A nanobody against an Elusimicrobiota response regulatory domain

The starting design is a nanobody modelled with its framework against a target helix and its CDR3 loop along a target strand. The target is a response regulatory domain-containing protein from unclassified Elusimicrobiota.

Target sequence: MPKTILAVDDEESLLRLYERALSDRGYMITLANGTTRARALMGANSYDLLITDLMLGDGSGTELIELAAAGNGKTKCILITGSVKHCEMPLFAEKYGLKGFFEKPFSIEALQGLVKEILQEPA

Starting design: QVKLQESGGGLVQPGGSLRLSCASSVPLFSLPPMGWYRQAPGKQRELVAGIDPGGSTEYADSVKGRFTISRDDAKNTVFLQMNSLTTEDTAVYYCNAMTKAGGRLTLYWGQGTQVTVSS

Here is the predicted structure of the unmutated complex.
């Protein structure tokens, strides 16, 4: 079964980049442009990986990470952010089981590598 | 494997001072950022102070002006100088390092050192 990824960002050009880069690697990618759409998708489906921006036009990616953690507990998360306070990240990552993060701008190749690494981990 | 070992905790009277040390098994320049965190009984762990390789520091509001974080790259050690201690500072103090490689986070925590402020 192909691994399923939900990618959430309010920048449409980034969503299209995710779709191309991750579909070429054999993943099933679902895109959402905000928290409202992402919540609906997460309520109806189970995903192996959530990739979300922290700052979304209609909410925060932390809401989605919290939702993933509260659900079946099997969805892994990567955070994409424009800025982050380094000293607060250890507490956040420990609380929500965050697997990694990237600051914008980031390397799509680095993201592809992390996704592969995370999805090869045992469930 | 990064290992962090805290030391310097103990019992101290209000108004007193302590200096905590966090020894790293690897060079500090491979470990940005680093910080001190604390957990009082029945409370969640909280940030006390952080420092990056460039020397930029951050402090919790409750310790500003009283605590100073510093690093000694030659000794692979991060320090927390704690002055003007109050009973509110009683907690287990933890050192943390966070590494990021290719986006992947790895967190390293020490085992902690107890600080008790009591008259």
């Amino acid at each position: 079964m192909p691994k399923t990824i939900l990618a959430v960002d309010d920048e449409e050009s980034l969503l299209r980049l995710y779709e191309r880069a991750l579909s070429d690697r054999g993943y099933m990618i679902t895109l959402a442009n905000g928290t409202t759409r992402a919540r609906a998708l997460m309520g109806a489906n189970s995903y192996d990986l959530l990739i979300t921006d922290l700052m979304l036009g209609d909410g925060s990616g932390t809401e989605l990470i919290e939702l993933a953690a509260a659900g079946n507990g099997k969805t892994k998360c990567i955070l994409i952010t424009g800025s982050v306070k380094h000293c607060e990240m250890p507490l956040f990552a420990e609380k929500y089981g965050l697997k990694g993060f990237f600051e914008k701008p980031f390397s799509i190749e680095a993201l592809q590598g992390l996704v592969k690494e995370i999805l090869q981990e045992p469930a | 494997q990064v290992k962090l070992q805290e030391s310097g905790g103990g019992l101290v009277q209000p108004g007193g001072s302590l200096r905590l040390s966090c020894a790293s098994s690897v060079p500090l320049f491979s470990l940005p950022p680093m910080g001190w965190y604390r957990q009082a009984p029945g409370k969640q762990r909280e940030l006390v102070a952080g420092i990056d390789p460039g020397g930029s520091t951050e402090y919790a509001d409750s310790v500003k002006g009283r605590f100073t974080i510093s690093r000694d790259d030659a000794k692979n050690t991060v320090f927390l100088q704690m002055n003007s201690l109050t009973t509110e500072d009683t907690a287990v103090y933890y050192c943390n390092a966070m590494t990021k490689a290719g986006g992947r986070l790895t967190l390293y925590w020490g085992q902690g050192t107890q600080v008790t402020v009591s008259s």

Numbering runs sequentially along each chain, without an antibody scheme. Binder framework residues Y37, R45, L47 and W109 cover target C87, P90, L91 and E94, while CDR3 reaches target F101, L114 and E117. All structures and outcomes here are computed predictions, untested by experiment. Each mutant is compared with the parent sequence, the best binder so far.

1. Binder L105 lies against target M89, G100 and F101, with a backbone hydrogen bond to target K99. What does L105I do? Prediction: Affinity rises, and this mutant becomes the parent sequence. I105 keeps those contacts except M89. Its beta-branched side chain may favor the extended backbone that strand pairing needs.

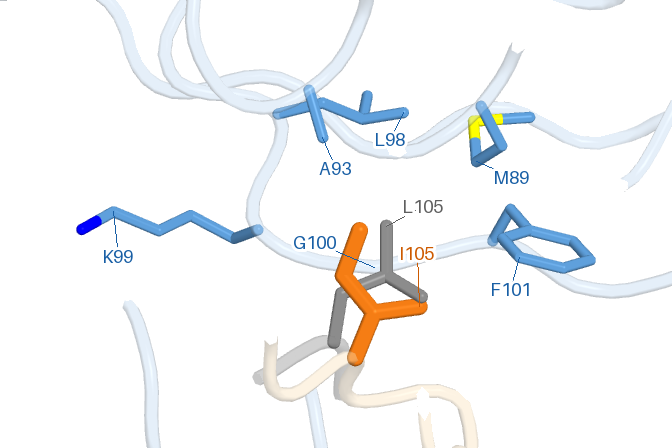
L105I near target M89, K99 and F101, with the old side chain gray, the new one orange and target residues blue. These views use one predicted model apiece and draw its polar contacts as dashes; some don't hold up in repeat predictions, and the text doesn't count them.

2. Binder I105 touches target G100 and F101, and binder L107 touches target P90 and E94. How does I105V/L107E fare? Prediction: It comes out far behind. V105 pairs its backbone with target F101 instead of K99, and E107 keeps only P90. A carboxylate probably suits this largely nonpolar patch poorly, though neither mutation is tested alone.

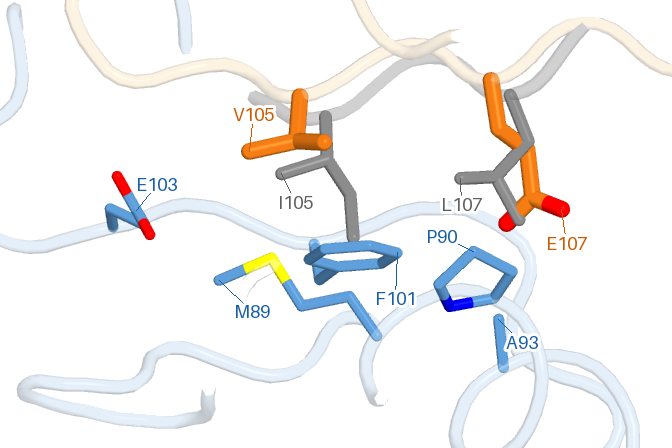
I105V/L107E near target M89, P90 and F101, with the old binder overlaid on the new pose.

3. What if L107Y puts a ring where the leucine meets target P90 and E94? Prediction: The mutant binds more weakly. The pose shifts and Y107 reaches target M89, P90 and F101, while binder M98 loses M89 and P90. The two side chains may compete for one surface.

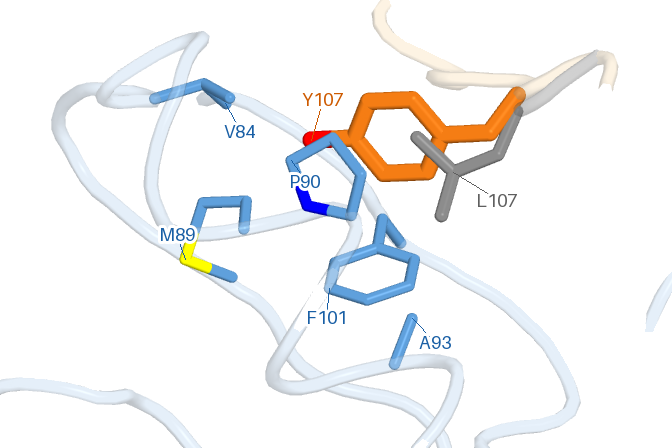
L107Y near target M89, P90 and F101, with the old binder overlaid on the new pose.

4. Binder I51, in CDR2, only grazes target C87. Does I51L matter? Prediction: Affinity is essentially unchanged, and the parent sequence stays. Leucine makes the same marginal contact, so the interface probably registers little difference.

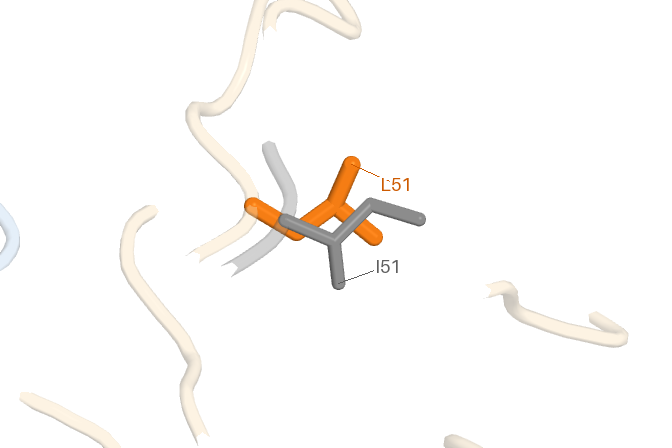
I51L, with no target residue near enough to draw.

5. Binder N96, at the base of CDR3, rests on target P90. What follows from N96H? Prediction: The complex is strongly destabilized. H96 still touches P90, so the contacts do not explain the loss.

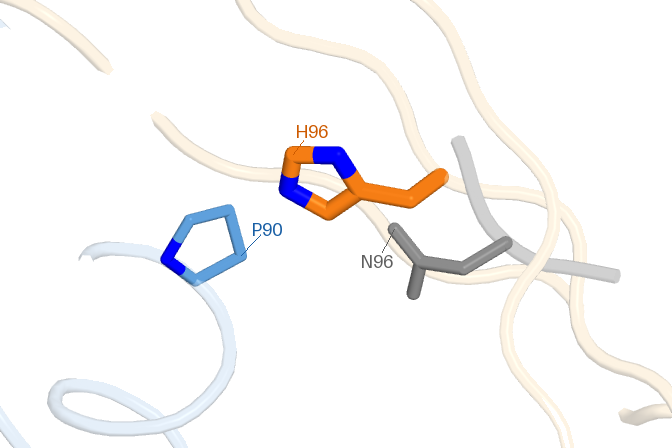
N96H beside target P90.

6. Suppose L107A trims the side chain lying on target P90 and E94. Which way does affinity move? Prediction: It falls sharply. A107 has no steady target contact, and binder M98, R104 and I105 each lose some packing. Leucine may help seat the whole loop.

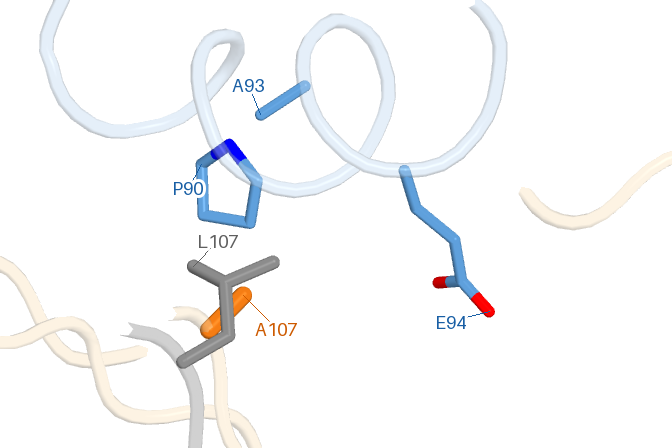
L107A near target P90, A93 and E94.

7. Binder R104 leans on target L114 and forms salt bridges with target E117 and E121. What comes of R104D? Prediction: The mutant is inferior by the score. D104 keeps L114, but the salt bridges go, as does the backbone bond from binder I105 to target K99. Repulsion from E117 likely adds to the cost.

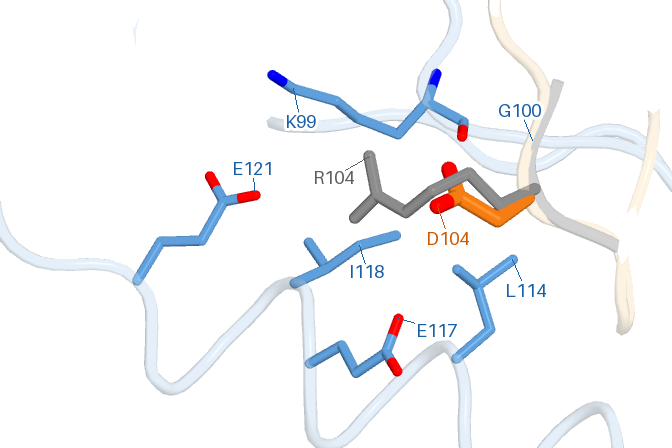
R104D near target L114, E117 and E121.

8. Binder G103 makes a backbone hydrogen bond with target F101. How does G103H compare? Prediction: It binds much more weakly. Yet H103 keeps the bond and adds contact with target F102. The contacts offer no explanation, though the loop may need backbone angles that favor glycine.

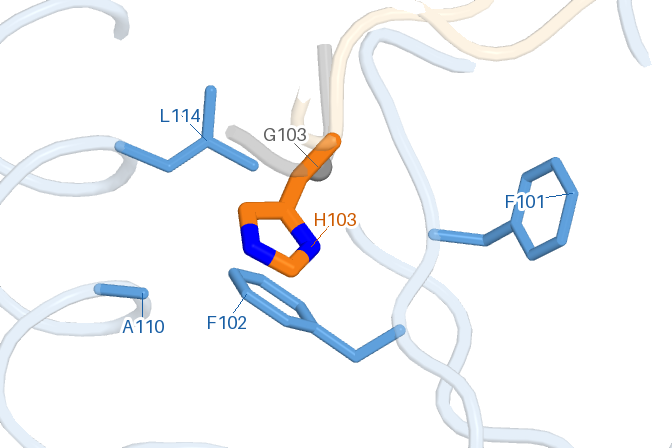
G103H near target F101 and F102.

9. Where binder N96 meets target P90, what does N96T bring? Prediction: Affinity falls. T96 still touches P90 and binder E58 gains a salt bridge with target K85, but binder W109 loses a hydrogen bond to target E94. Together with the histidine result, this suggests that asparagine's particular shape matters.

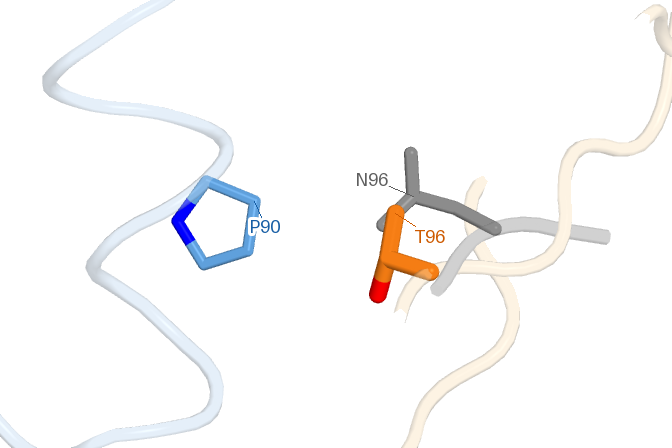
N96T beside target P90.

10. Binder I105 sits against target G100 and F101. What happens with I105T, also branched but polar? Prediction: It comes out behind. The pose shifts, and T105 takes over backbone pairing with target F101 from binder G103. Branching alone seems insufficient without nonpolar bulk.

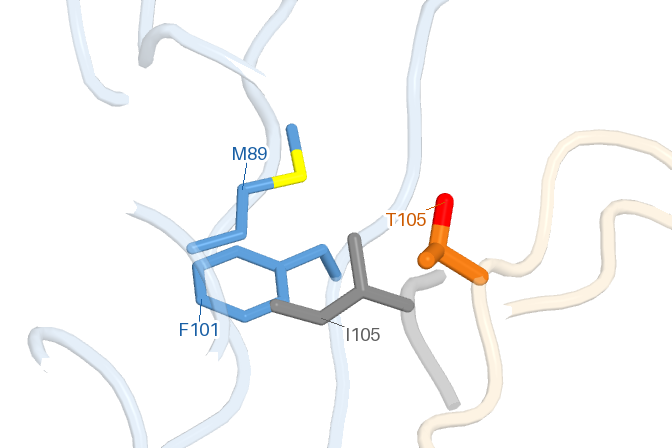
I105T near target M89 and F101, with the old binder overlaid on the new pose.

11. Binder G102 skims target F102, A110 and L114, while binder L107 covers target P90 and E94. What does G102I/L107N do? Prediction: It greatly destabilizes the complex. I102 meets A110, and N107 hydrogen-bonds to the backbone of P90. That bond may not repay the loss of leucine, but either mutation could be responsible.

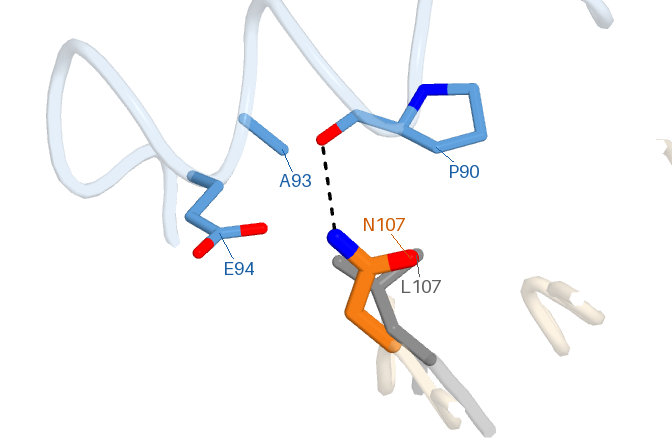
L107N near target P90, A93 and E94.

12. And G102F/L107K, replacing the same glycine near target A110 and leucine on target P90? Prediction: Affinity falls steeply. Binder F102 only brushes the target, and K107 finds no lasting partner. Lost packing at 107 is a plausible cause, although this pair does not isolate it.

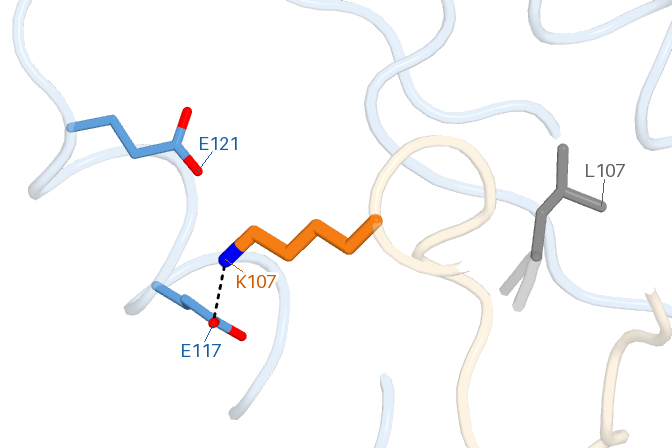
L107K with target E117 and E121, the old binder overlaid on the new pose.

13. What if G102V alone replaces the glycine that skims target F102, A110 and L114? Prediction: Binding is weaker. V102 does settle against A110, so the cost may lie in restricting the loop's backbone.

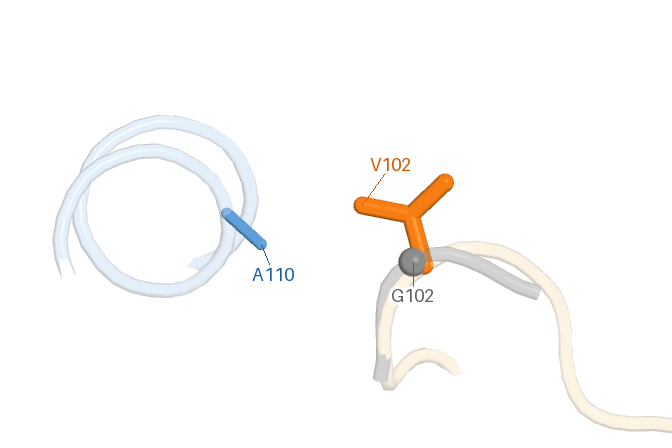
G102V beside target A110.

14. Binder M98, in CDR3, covers target M89, P90 and F101, and binder L107 meets target P90 and E94. Where does M98I/L107A land? Prediction: It comes out behind the parent sequence. In a shifted pose, both new residues touch P90, and I98 also reaches target H86. The loss is milder than with L107A alone, suggesting that I98 partly compensates.

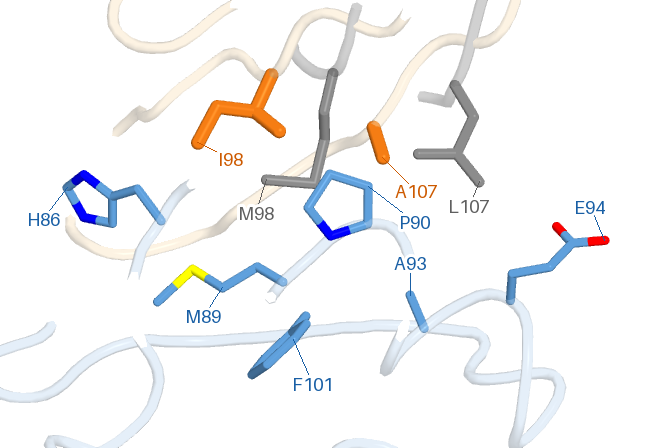
M98I/L107A near target H86, M89, P90 and E94.

15. What about M98L alone, at that same contact with target M89, P90 and F101? Prediction: The mutant binds far more tightly and becomes the parent sequence. The pose shifts, L98 lies on target H86, and binder E58 and K100 form salt bridges with target K85 and E103, respectively. Both bridges also appear in mutants 10 and 14, so they cannot be the whole explanation. Leucine may suit this pose while leaving the nonpolar residues at 105 and 107 in play.

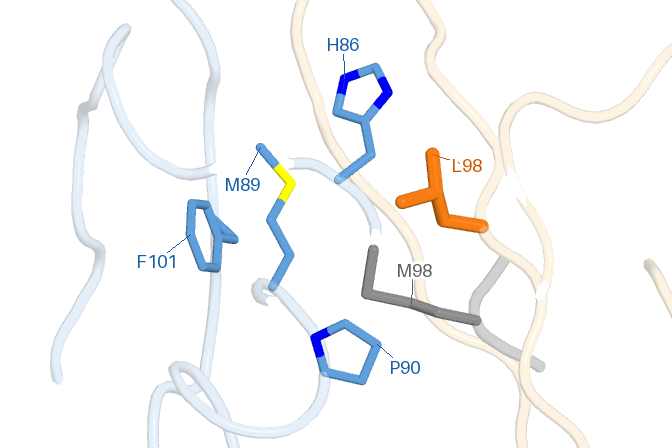
M98L near target H86, M89, P90 and F101.

16. Binder I105 now touches target M89, F101 and E103, pairing its backbone with F101. What does a positive charge do in I105R? Prediction: The mutant is far inferior by the score. R105 gains a hydrogen bond to target H86 and a salt bridge with E103 but leaves M89, and binder R45 loses its bridge to target E94. The new polar contacts probably fail to repay the cost of partly burying a charge.

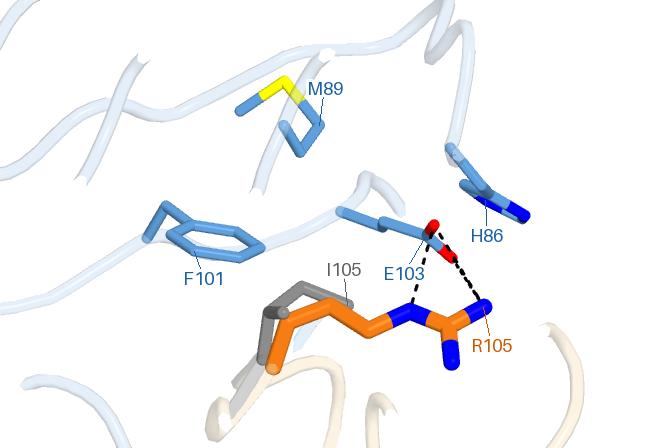
I105R near target H86, M89, F101 and E103.

17. Binder P33, in CDR1, touches target H86, and binder L107 now touches only target P90. How does P33Y/L107F fare? Prediction: It comes out ahead and becomes the parent sequence. Y33 spans target H86 and C87, while F107 covers target M89, P90, A93 and F101. Broader packing likely helps, though neither ring can take sole credit. Compared with mutant 3, the ring at 107 lacks a hydroxyl and has L98 as a neighbor, and either difference could matter.

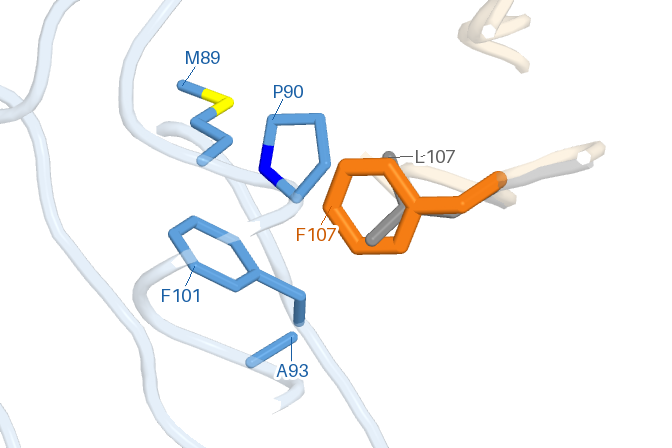
L107F near target M89, P90, A93 and F101.

The best design overall is P33Y/M98L/L105I/L107F, which is predicted to bind far more tightly than the start, with a confidently modelled interface.

Final design: QVKLQESGGGLVQPGGSLRLSCASSVPLFSLPYMGWYRQAPGKQRELVAGIDPGGSTEYADSVKGRFTISRDDAKNTVFLQMNSLTTEDTAVYYCNALTKAGGRITFYWGQGTQVTVSS

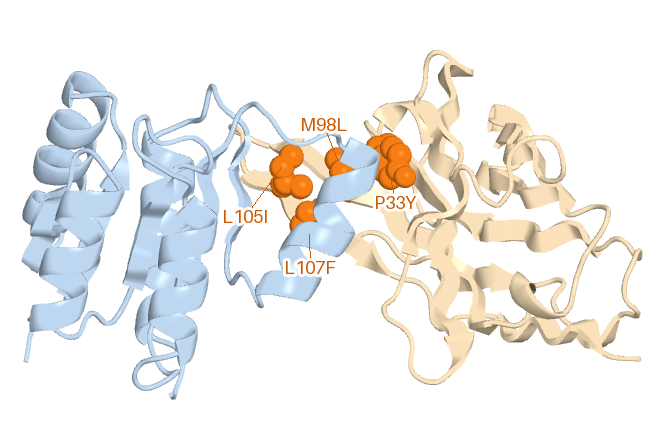
The final complex, with the target pale blue, the binder pale orange and side chains that differ from the start as orange spheres.

The predictions favor a binder that covers the target's H86, M89, P90 and F101 with mostly nonpolar side chains: leucine at 98, isoleucine at 105, and phenylalanine at 107 together with tyrosine at 33. They favor a CDR3 with glycines at 102 and 103, whose backbones bond to target S107 and E103 in the final model, while binder I105 pairs with target F101. Around this core, positive binder residues R45, K100 and R104 meet target E94, E103 and E117, respectively. Binder Y37, L47, N96 and W109 hold the helix from target C87 to L91.

The predictions disfavor an acid at binder position 104, threonine or arginine at 105, histidine or threonine at 96, and bulk in place of either loop glycine. At 107, alanine and tyrosine each fall behind alongside M98, and charged or amide side chains appear only in pairs that do poorly. An added hydrogen bond or salt bridge does not by itself signal higher predicted affinity, especially when nonpolar packing is given up to make it.